Side-Chain Choices for a Nanobody on a Bacterial Zinc-Binding Protein

A binder for this site has to satisfy two kinds of surface at once. The target, a zinc-binding protein from Bacteria, offers greasy and aromatic side chains beside exposed backbone groups and an acidic loop, so grease, polarity and charge all have to land in the right places. The binder is a nanobody, a single antibody domain that grips mainly through three loops, CDR1, CDR2 and CDR3. Every structure and every binding effect described here is a computed prediction, not a measurement.

Target sequence: MADNCCETGMTLLYTCSGASDVGELADRAVRKLWKKGYAQKTCLAGVGADISGFALSAQTADINITVDGCHMACARKCLERIGVTPVAVMLGDLGFAKGESPVTEEKAEGIAELVRERVAAHSSTPGSGA
Starting nanobody: QVQLQESGGGLVQAGGSLRLSCAASGSTSSINVMGWYRQAPGKQRELVAHSNRNGKTIYADSVKGRFTISRDNAKNTVYLQMNSLKPEDTAVYYCNAGTLLRGGPMDQYWGQGTQVTVSS

Residues are numbered sequentially along each chain, not by an antibody scheme. On the target, helices supply Trp34, Phe54, Leu56 and Thr60, a strand supplies Met10, and loops supply Thr42 and the acidic Asp62. In the starting model, CDR2 handles the polar end: Asn52 and Asn54 hydrogen-bond to Asp62, and Asn52 and Lys56 also reach the backbone of Thr60 and Ala61. CDR3 covers the greasier end, with Pro105 against Gly53 and Phe54, and Met106 against Gly53 and Leu56. Each candidate below changes two binder residues in the current working design.

If Arg53 to Ser in CDR2 and Gly103 to Tyr in CDR3 are tested together, the candidate should come out ahead of the starting design. Residue 53 has no steady target contact before or after. Gly103 offers only a backbone hydrogen bond to the target's Thr42; Tyr103 keeps it and adds packing on Trp34. A likely reason is that an aromatic ring now covers an aromatic target residue, though the two edits are not separated. Both enter the working design.

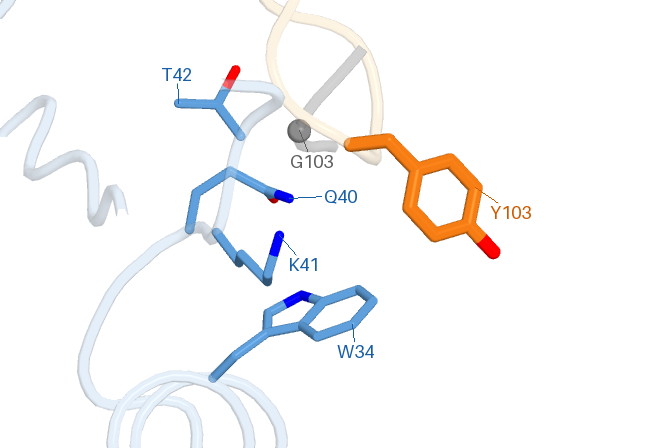
Close-up of Gly103 to Tyr near target residues Trp34, Gln40, Lys41 and Thr42, with the old side chain in gray, the new one in orange and the target in blue. These views use one predicted model apiece and draw its polar contacts as dashes; the description keeps to bonds found in a majority of the models.

The predicted affinity of the Val33 to Leu (CDR1) and Asn52 to Arg (CDR2) variant, set against the working design, comes out far behind. Leu33 still packs on Thr60 and adds Leu56. Arg52 keeps a hydrogen bond to the backbone of Thr60 and gains a salt bridge with Asp62. Meanwhile binder Asn54 loses its contacts with Asp62, and His50 loses Thr60. The bulkier Arg may crowd these neighbors, so that one strong contact replaces several. The working design stays as it was.

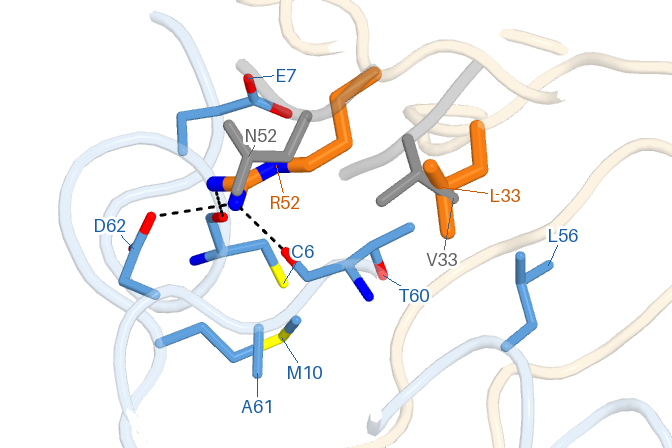
Close-up of Asn52 to Arg and Val33 to Leu near target residues Cys6, Glu7, Met10, Leu56, Thr60, Ala61 and Asp62.

After Leu101 to Glu and Pro105 to Phe, both in CDR3, the predicted affinity for the target is higher. Residue 101 makes no steady contact in either form. Residue 105 packs on the target's Gly53 and Phe54 both as Pro and as Phe, so the list of partners does not change. Phe is larger and aromatic, which may let it cover Phe54 more fully, but the contribution of Glu101 remains unknown. Both edits are carried forward.

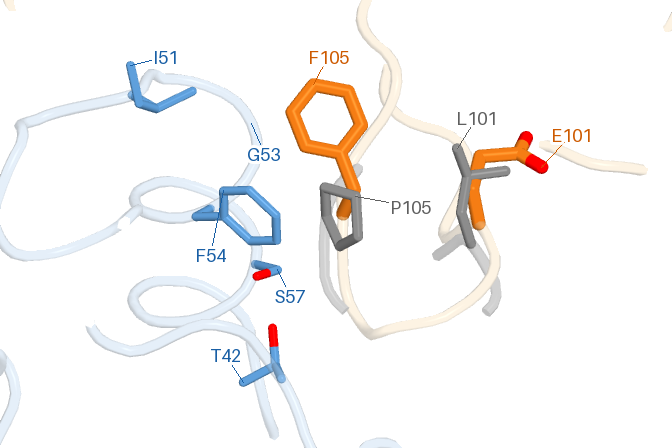
Close-up of Pro105 to Phe and Leu101 to Glu near target residues Thr42, Ile51, Gly53, Phe54 and Ser57.

If Ser53 to Arg and Tyr103 to Gly are tested, the candidate should come out behind the working design. This pair restores the starting residues at both positions. Arg53 again finds no steady partner, while Gly103 keeps the backbone hydrogen bond to Thr42 but loses the packing on Trp34. Glycine has no side chain to cover that ring, which is the likeliest cost visible here. Neither edit is kept.

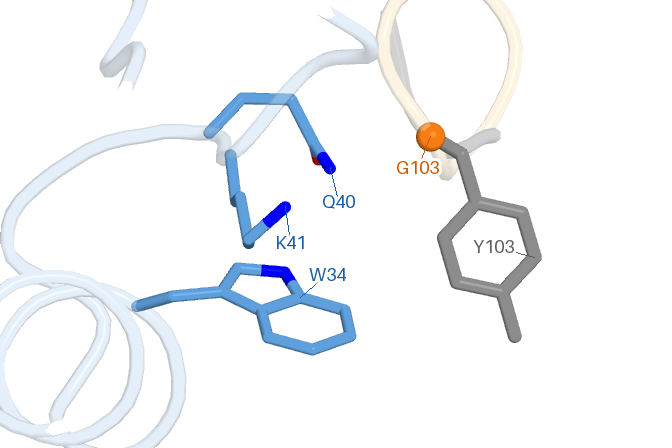
Close-up of Tyr103 to Gly near target residues Trp34, Gln40 and Lys41.

The predicted affinity of the Tyr103 to Lys and Phe105 to Tyr variant, set against the working design, comes out behind. Lys103 holds the backbone hydrogen bond to Thr42 but no longer packs on Trp34. Tyr105 packs on Gly53 and Phe54 just as Phe105 did. The visible loss is therefore at 103, where a charged, flexible chain has replaced an aromatic ring. The working design is unchanged.

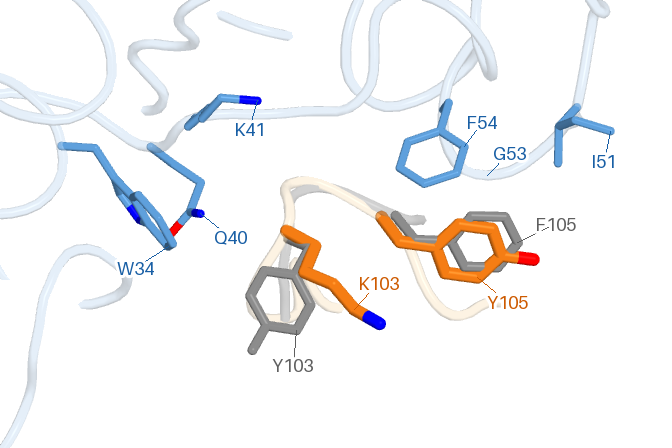
Close-up of Tyr103 to Lys and Phe105 to Tyr near target residues Trp34, Gln40, Lys41, Ile51, Gly53 and Phe54.

After Ile58 to Val in CDR2 and Leu100 to Ile in CDR3, the predicted affinity for the target is lower. In the working design Ile58 packs on Gln59 and Leu100 on Met10. Val58 only grazes Gln59, as its smaller size might suggest, and Ile100 leaves Met10 for a slight touch on Ser57. Binder Met106 also loses Met10, and Gln108 loses a hydrogen bond to Ser52. Both edits are set aside.

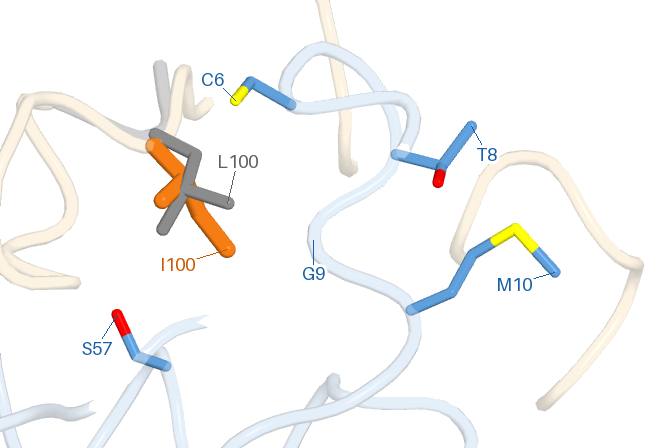
Close-up of Leu100 to Ile near target residues Cys6, Thr8, Gly9, Met10 and Ser57.

If Tyr103 to Gly and Phe105 to Pro are tested, the candidate should come out far behind the working design. Gly103 gives up both the packing on Trp34 and the backbone hydrogen bond to Thr42, keeping only faint contact with Gln40, Lys41 and Phe54. Pro105 still packs on Gly53 and Phe54. Two aromatic side chains disappear together, which may explain the size of the drop, though their shares cannot be divided. The working design stands.

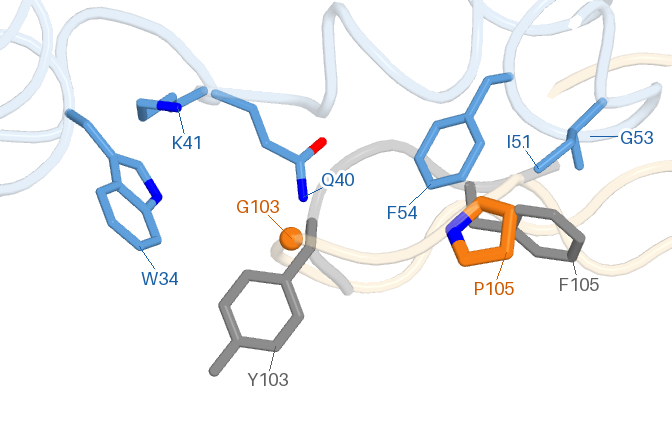
Close-up of Tyr103 to Gly and Phe105 to Pro near target residues Trp34, Gln40, Lys41, Ile51, Gly53 and Phe54.

The predicted affinity of the Ile58 to Leu and Tyr103 to Trp variant, set against the working design, comes out behind. Leu58 still packs on Gln59. Trp103 still packs on Trp34 and keeps the backbone hydrogen bond to Thr42. The contacts do not explain the result; they show only that a larger aromatic at 103 brings no new partner. Neither edit is adopted.

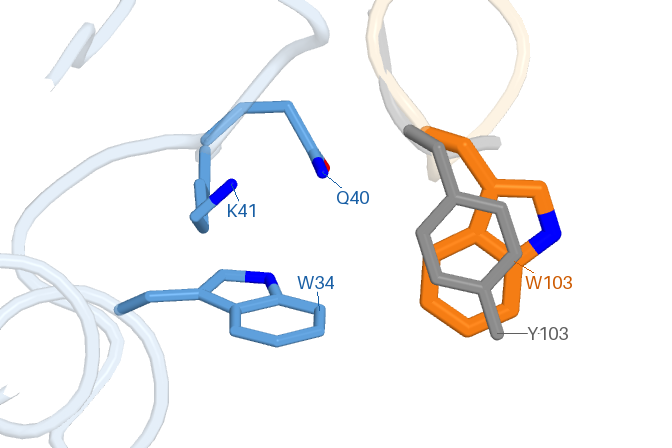
Close-up of Tyr103 to Trp near target residues Trp34, Gln40 and Lys41.

After Val33 to Leu and Phe105 to Ile, the predicted affinity for the target is lower. Leu33 gains Leu56 while keeping Thr60, and Ile105 still packs on Gly53 and Phe54. The losses lie elsewhere: His50 leaves Leu56, Ile58 leaves Gln59, and Gln108 loses its hydrogen bond to Ser52. Leu33 may be taking space on Leu56 that His50 had used. The working design does not change.

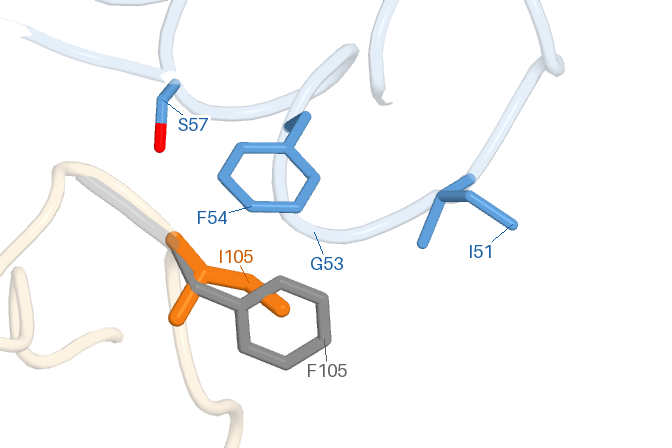
Close-up of Phe105 to Ile near target residues Ile51, Gly53, Phe54 and Ser57.

If His50 to Glu in CDR2 and Phe105 to Tyr in CDR3 are tested, the candidate should come out about level with the working design. Glu50 packs on Leu56 and Thr60, as His50 did, and Tyr105 packs on Gly53 and Phe54, as Phe105 did. Unchanged partners fit an unchanged prediction, although two small opposing effects could also cancel. With no gain to bank, the working design keeps His50 and Phe105.

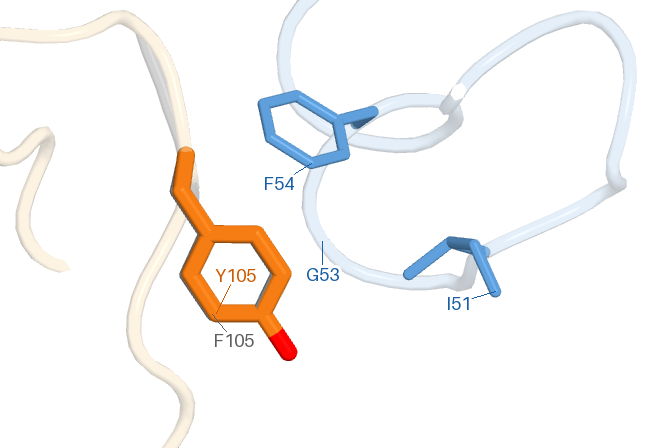
Close-up of Phe105 to Tyr near target residues Ile51, Gly53 and Phe54.

The predicted affinity of the Asn52 to Asp and Asn54 to Arg variant, set against the working design, comes out behind. Asn52 had hydrogen-bonded to Asp62 and to the backbone of Thr60; Asp52 loses both and places a negative charge near the negative Asp62. Arg54 forms a salt bridge with Asp62, but that does not rescue the pair. Repulsion at 52 is a plausible cause. Both asparagines stay.

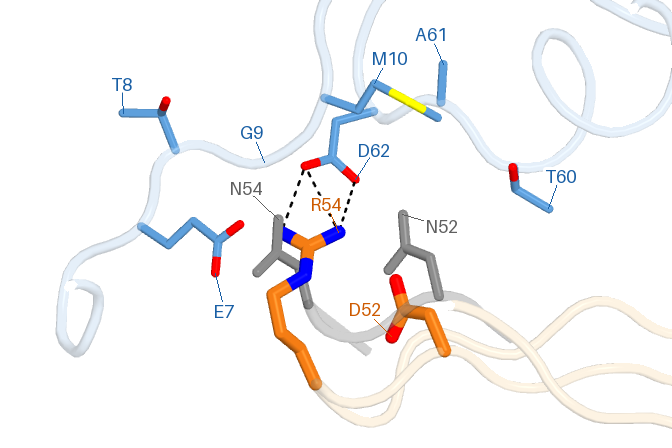
Close-up of Asn54 to Arg and Asn52 to Asp near target residues Glu7, Thr8, Gly9, Met10, Thr60, Ala61 and Asp62.

After Leu100 to Asp and Phe105 to Leu, the predicted affinity for the target is lower. Asp100 has no steady contact where Leu100 had packed on Met10, and Met106 loses Met10 as well. Leu105 retains Gly53 and Phe54. A charged side chain is a poor substitute for a greasy one beside methionine, so position 100 is the more visible loss. The working design remains in place.

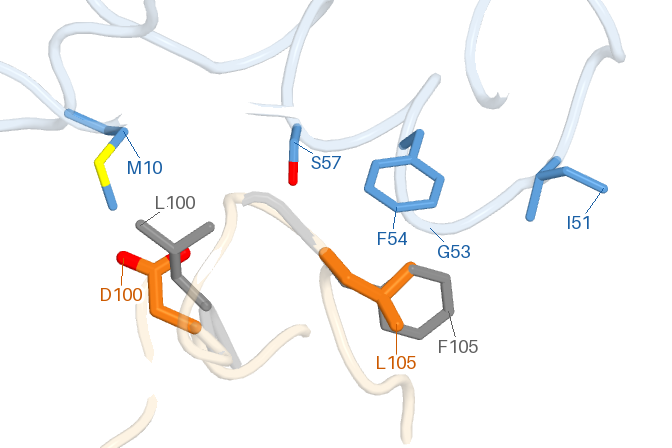
Close-up of Phe105 to Leu and Leu100 to Asp near target residues Met10, Ile51, Gly53, Phe54 and Ser57.

If Leu100 to Ile and Gly104 to Ser, both in CDR3, are tested, the candidate should come out far behind the working design. Ile100 keeps its packing on Met10 this time. Ser104 keeps the backbone hydrogen bond to Ser57 and adds packing on Leu12. Elsewhere, Ile58 loses Gln59 and Met106 loses Met10. These modest losses do not fully account for so large a drop. Neither edit is kept.

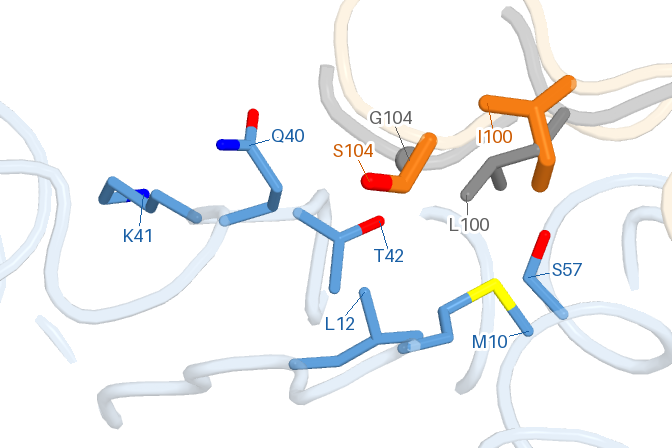
Close-up of Gly104 to Ser and Leu100 to Ile near target residues Met10, Leu12, Gln40, Lys41, Thr42 and Ser57.

The predicted affinity of the Asn54 to Phe and Lys56 to Ile variant, set against the working design, comes out far behind. Phe54 drops the hydrogen bond and packing on Asp62 and packs on Gly9 instead. Ile56 loses the hydrogen bond to the backbone of Ala61 and only brushes Asp62, while His50 loses Thr60. Nonpolar side chains cannot replace those hydrogen bonds, a likely part of the cost. CDR2 stays as it was.

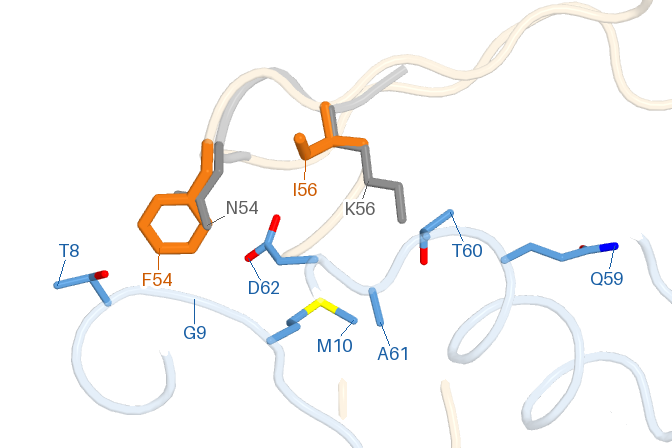
Close-up of Asn54 to Phe and Lys56 to Ile near target residues Thr8, Gly9, Met10, Gln59, Thr60, Ala61 and Asp62.

After Thr99 to Ile and Met106 to Ile, both in CDR3, the predicted affinity for the target is higher. Residue 99 has no steady contact in either form. Ile106 keeps the paired backbone hydrogen bond with Gly53 and the packing on Gly53, Leu56 and Ser57, but gives up Met10. The contact list has shortened, so it does not explain the gain, nor does it say which edit matters. Both join the working design.

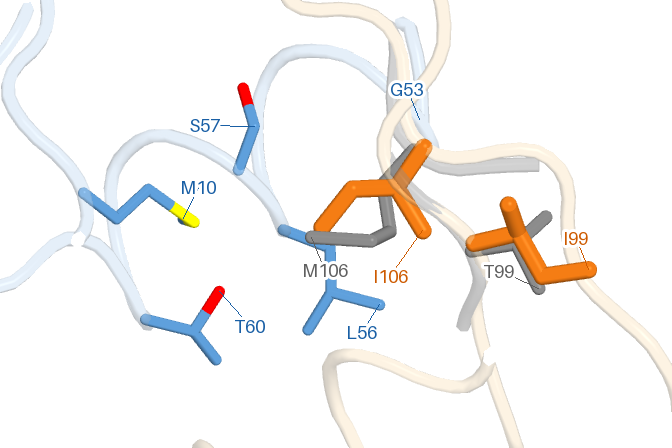
Close-up of Met106 to Ile and Thr99 to Ile near target residues Met10, Gly53, Leu56, Ser57 and Thr60.

If Lys56 to Trp in CDR2 and Asn96 to Phe in CDR3 are tested, the candidate should come out far behind the working design. Trp56 packs on Asp62 but loses the hydrogen bond to the backbone of Ala61. Phe96 packs on Leu56, which Asn96 hardly met, while His50 loses Leu56 and Ile58 loses Gln59. The two bulky aromatics may be displacing established neighbors. Lys56 and Asn96 remain.

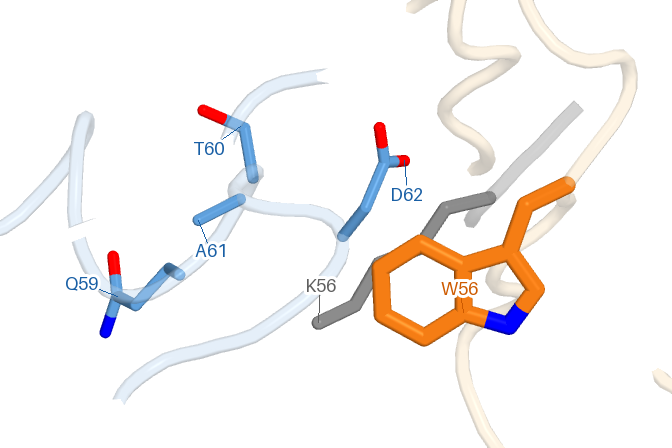
Close-up of Lys56 to Trp near target residues Gln59, Thr60, Ala61 and Asp62.

The predicted affinity of the Ile58 to Met and Ile106 to Tyr variant, set against the working design, comes out far behind. Met58 keeps Gln59 and adds Gly83. Tyr106 keeps the paired backbone hydrogen bond with Gly53 and packs on Met10, Leu56 and Ser57, but no longer packs on Gly53. Tyr is much larger than Ile and may fit this spot poorly, though the contacts alone do not settle it. Neither edit is carried forward.

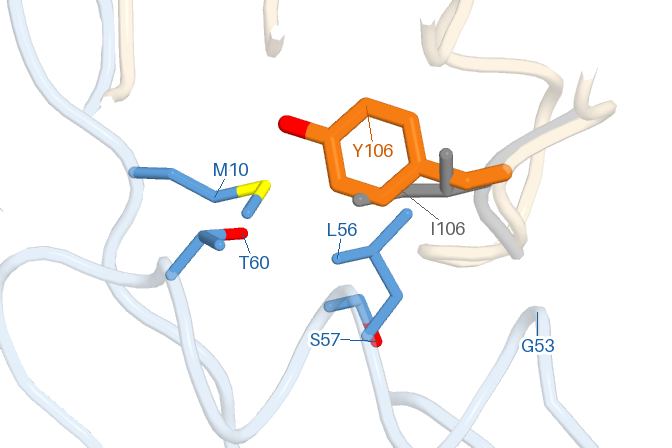
Close-up of Ile106 to Tyr near target residues Met10, Gly53, Leu56, Ser57 and Thr60.

The best design overall is therefore the one that took in Thr99 to Ile and Met106 to Ile. It also carries Arg53 to Ser, Gly103 to Tyr, Leu101 to Glu and Pro105 to Phe, and its predicted affinity is far ahead of the starting nanobody's.

Final nanobody: QVQLQESGGGLVQAGGSLRLSCAASGSTSSINVMGWYRQAPGKQRELVAHSNSNGKTIYADSVKGRFTISRDNAKNTVYLQMNSLKPEDTAVYYCNAGILERYGFIDQYWGQGTQVTVSS

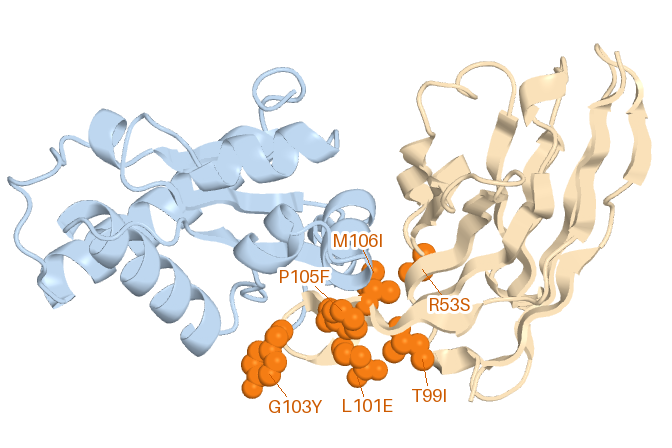
The whole final complex, with the target in pale blue, the binder in pale orange and the side chains that differ from the start as orange spheres.

Taken together, the predictions favor a binder that treats the two ends of this site differently. At the polar end, they favor small, neutral Asn at 52 and 54, facing Asp62, and Lys at 56, reaching the backbone of Ala61. Arg at 52 or 54 gains a salt bridge, yet every candidate carrying one falls behind; Asp at 52 and greasy replacements at 54 or 56 also appear in losing pairs. At the greasy end, they favor Tyr at 103 against Trp34, an aromatic at 105 against Gly53 and Phe54, with Phe and Tyr hard to separate, and Leu at 100 against Met10. Compact Ile suits 106 beside Gly53 and Leu56, where bulky Tyr is best avoided. Between the two ends, Val33 and Ile58 are best left alone, and His50 seems to tolerate Glu. Gly104 is also safer unchanged, on the evidence of a single pair. Because every candidate changes two residues, these are leanings, not isolated effects. The broader lesson is that a new contact helps only if its neighbors keep theirs.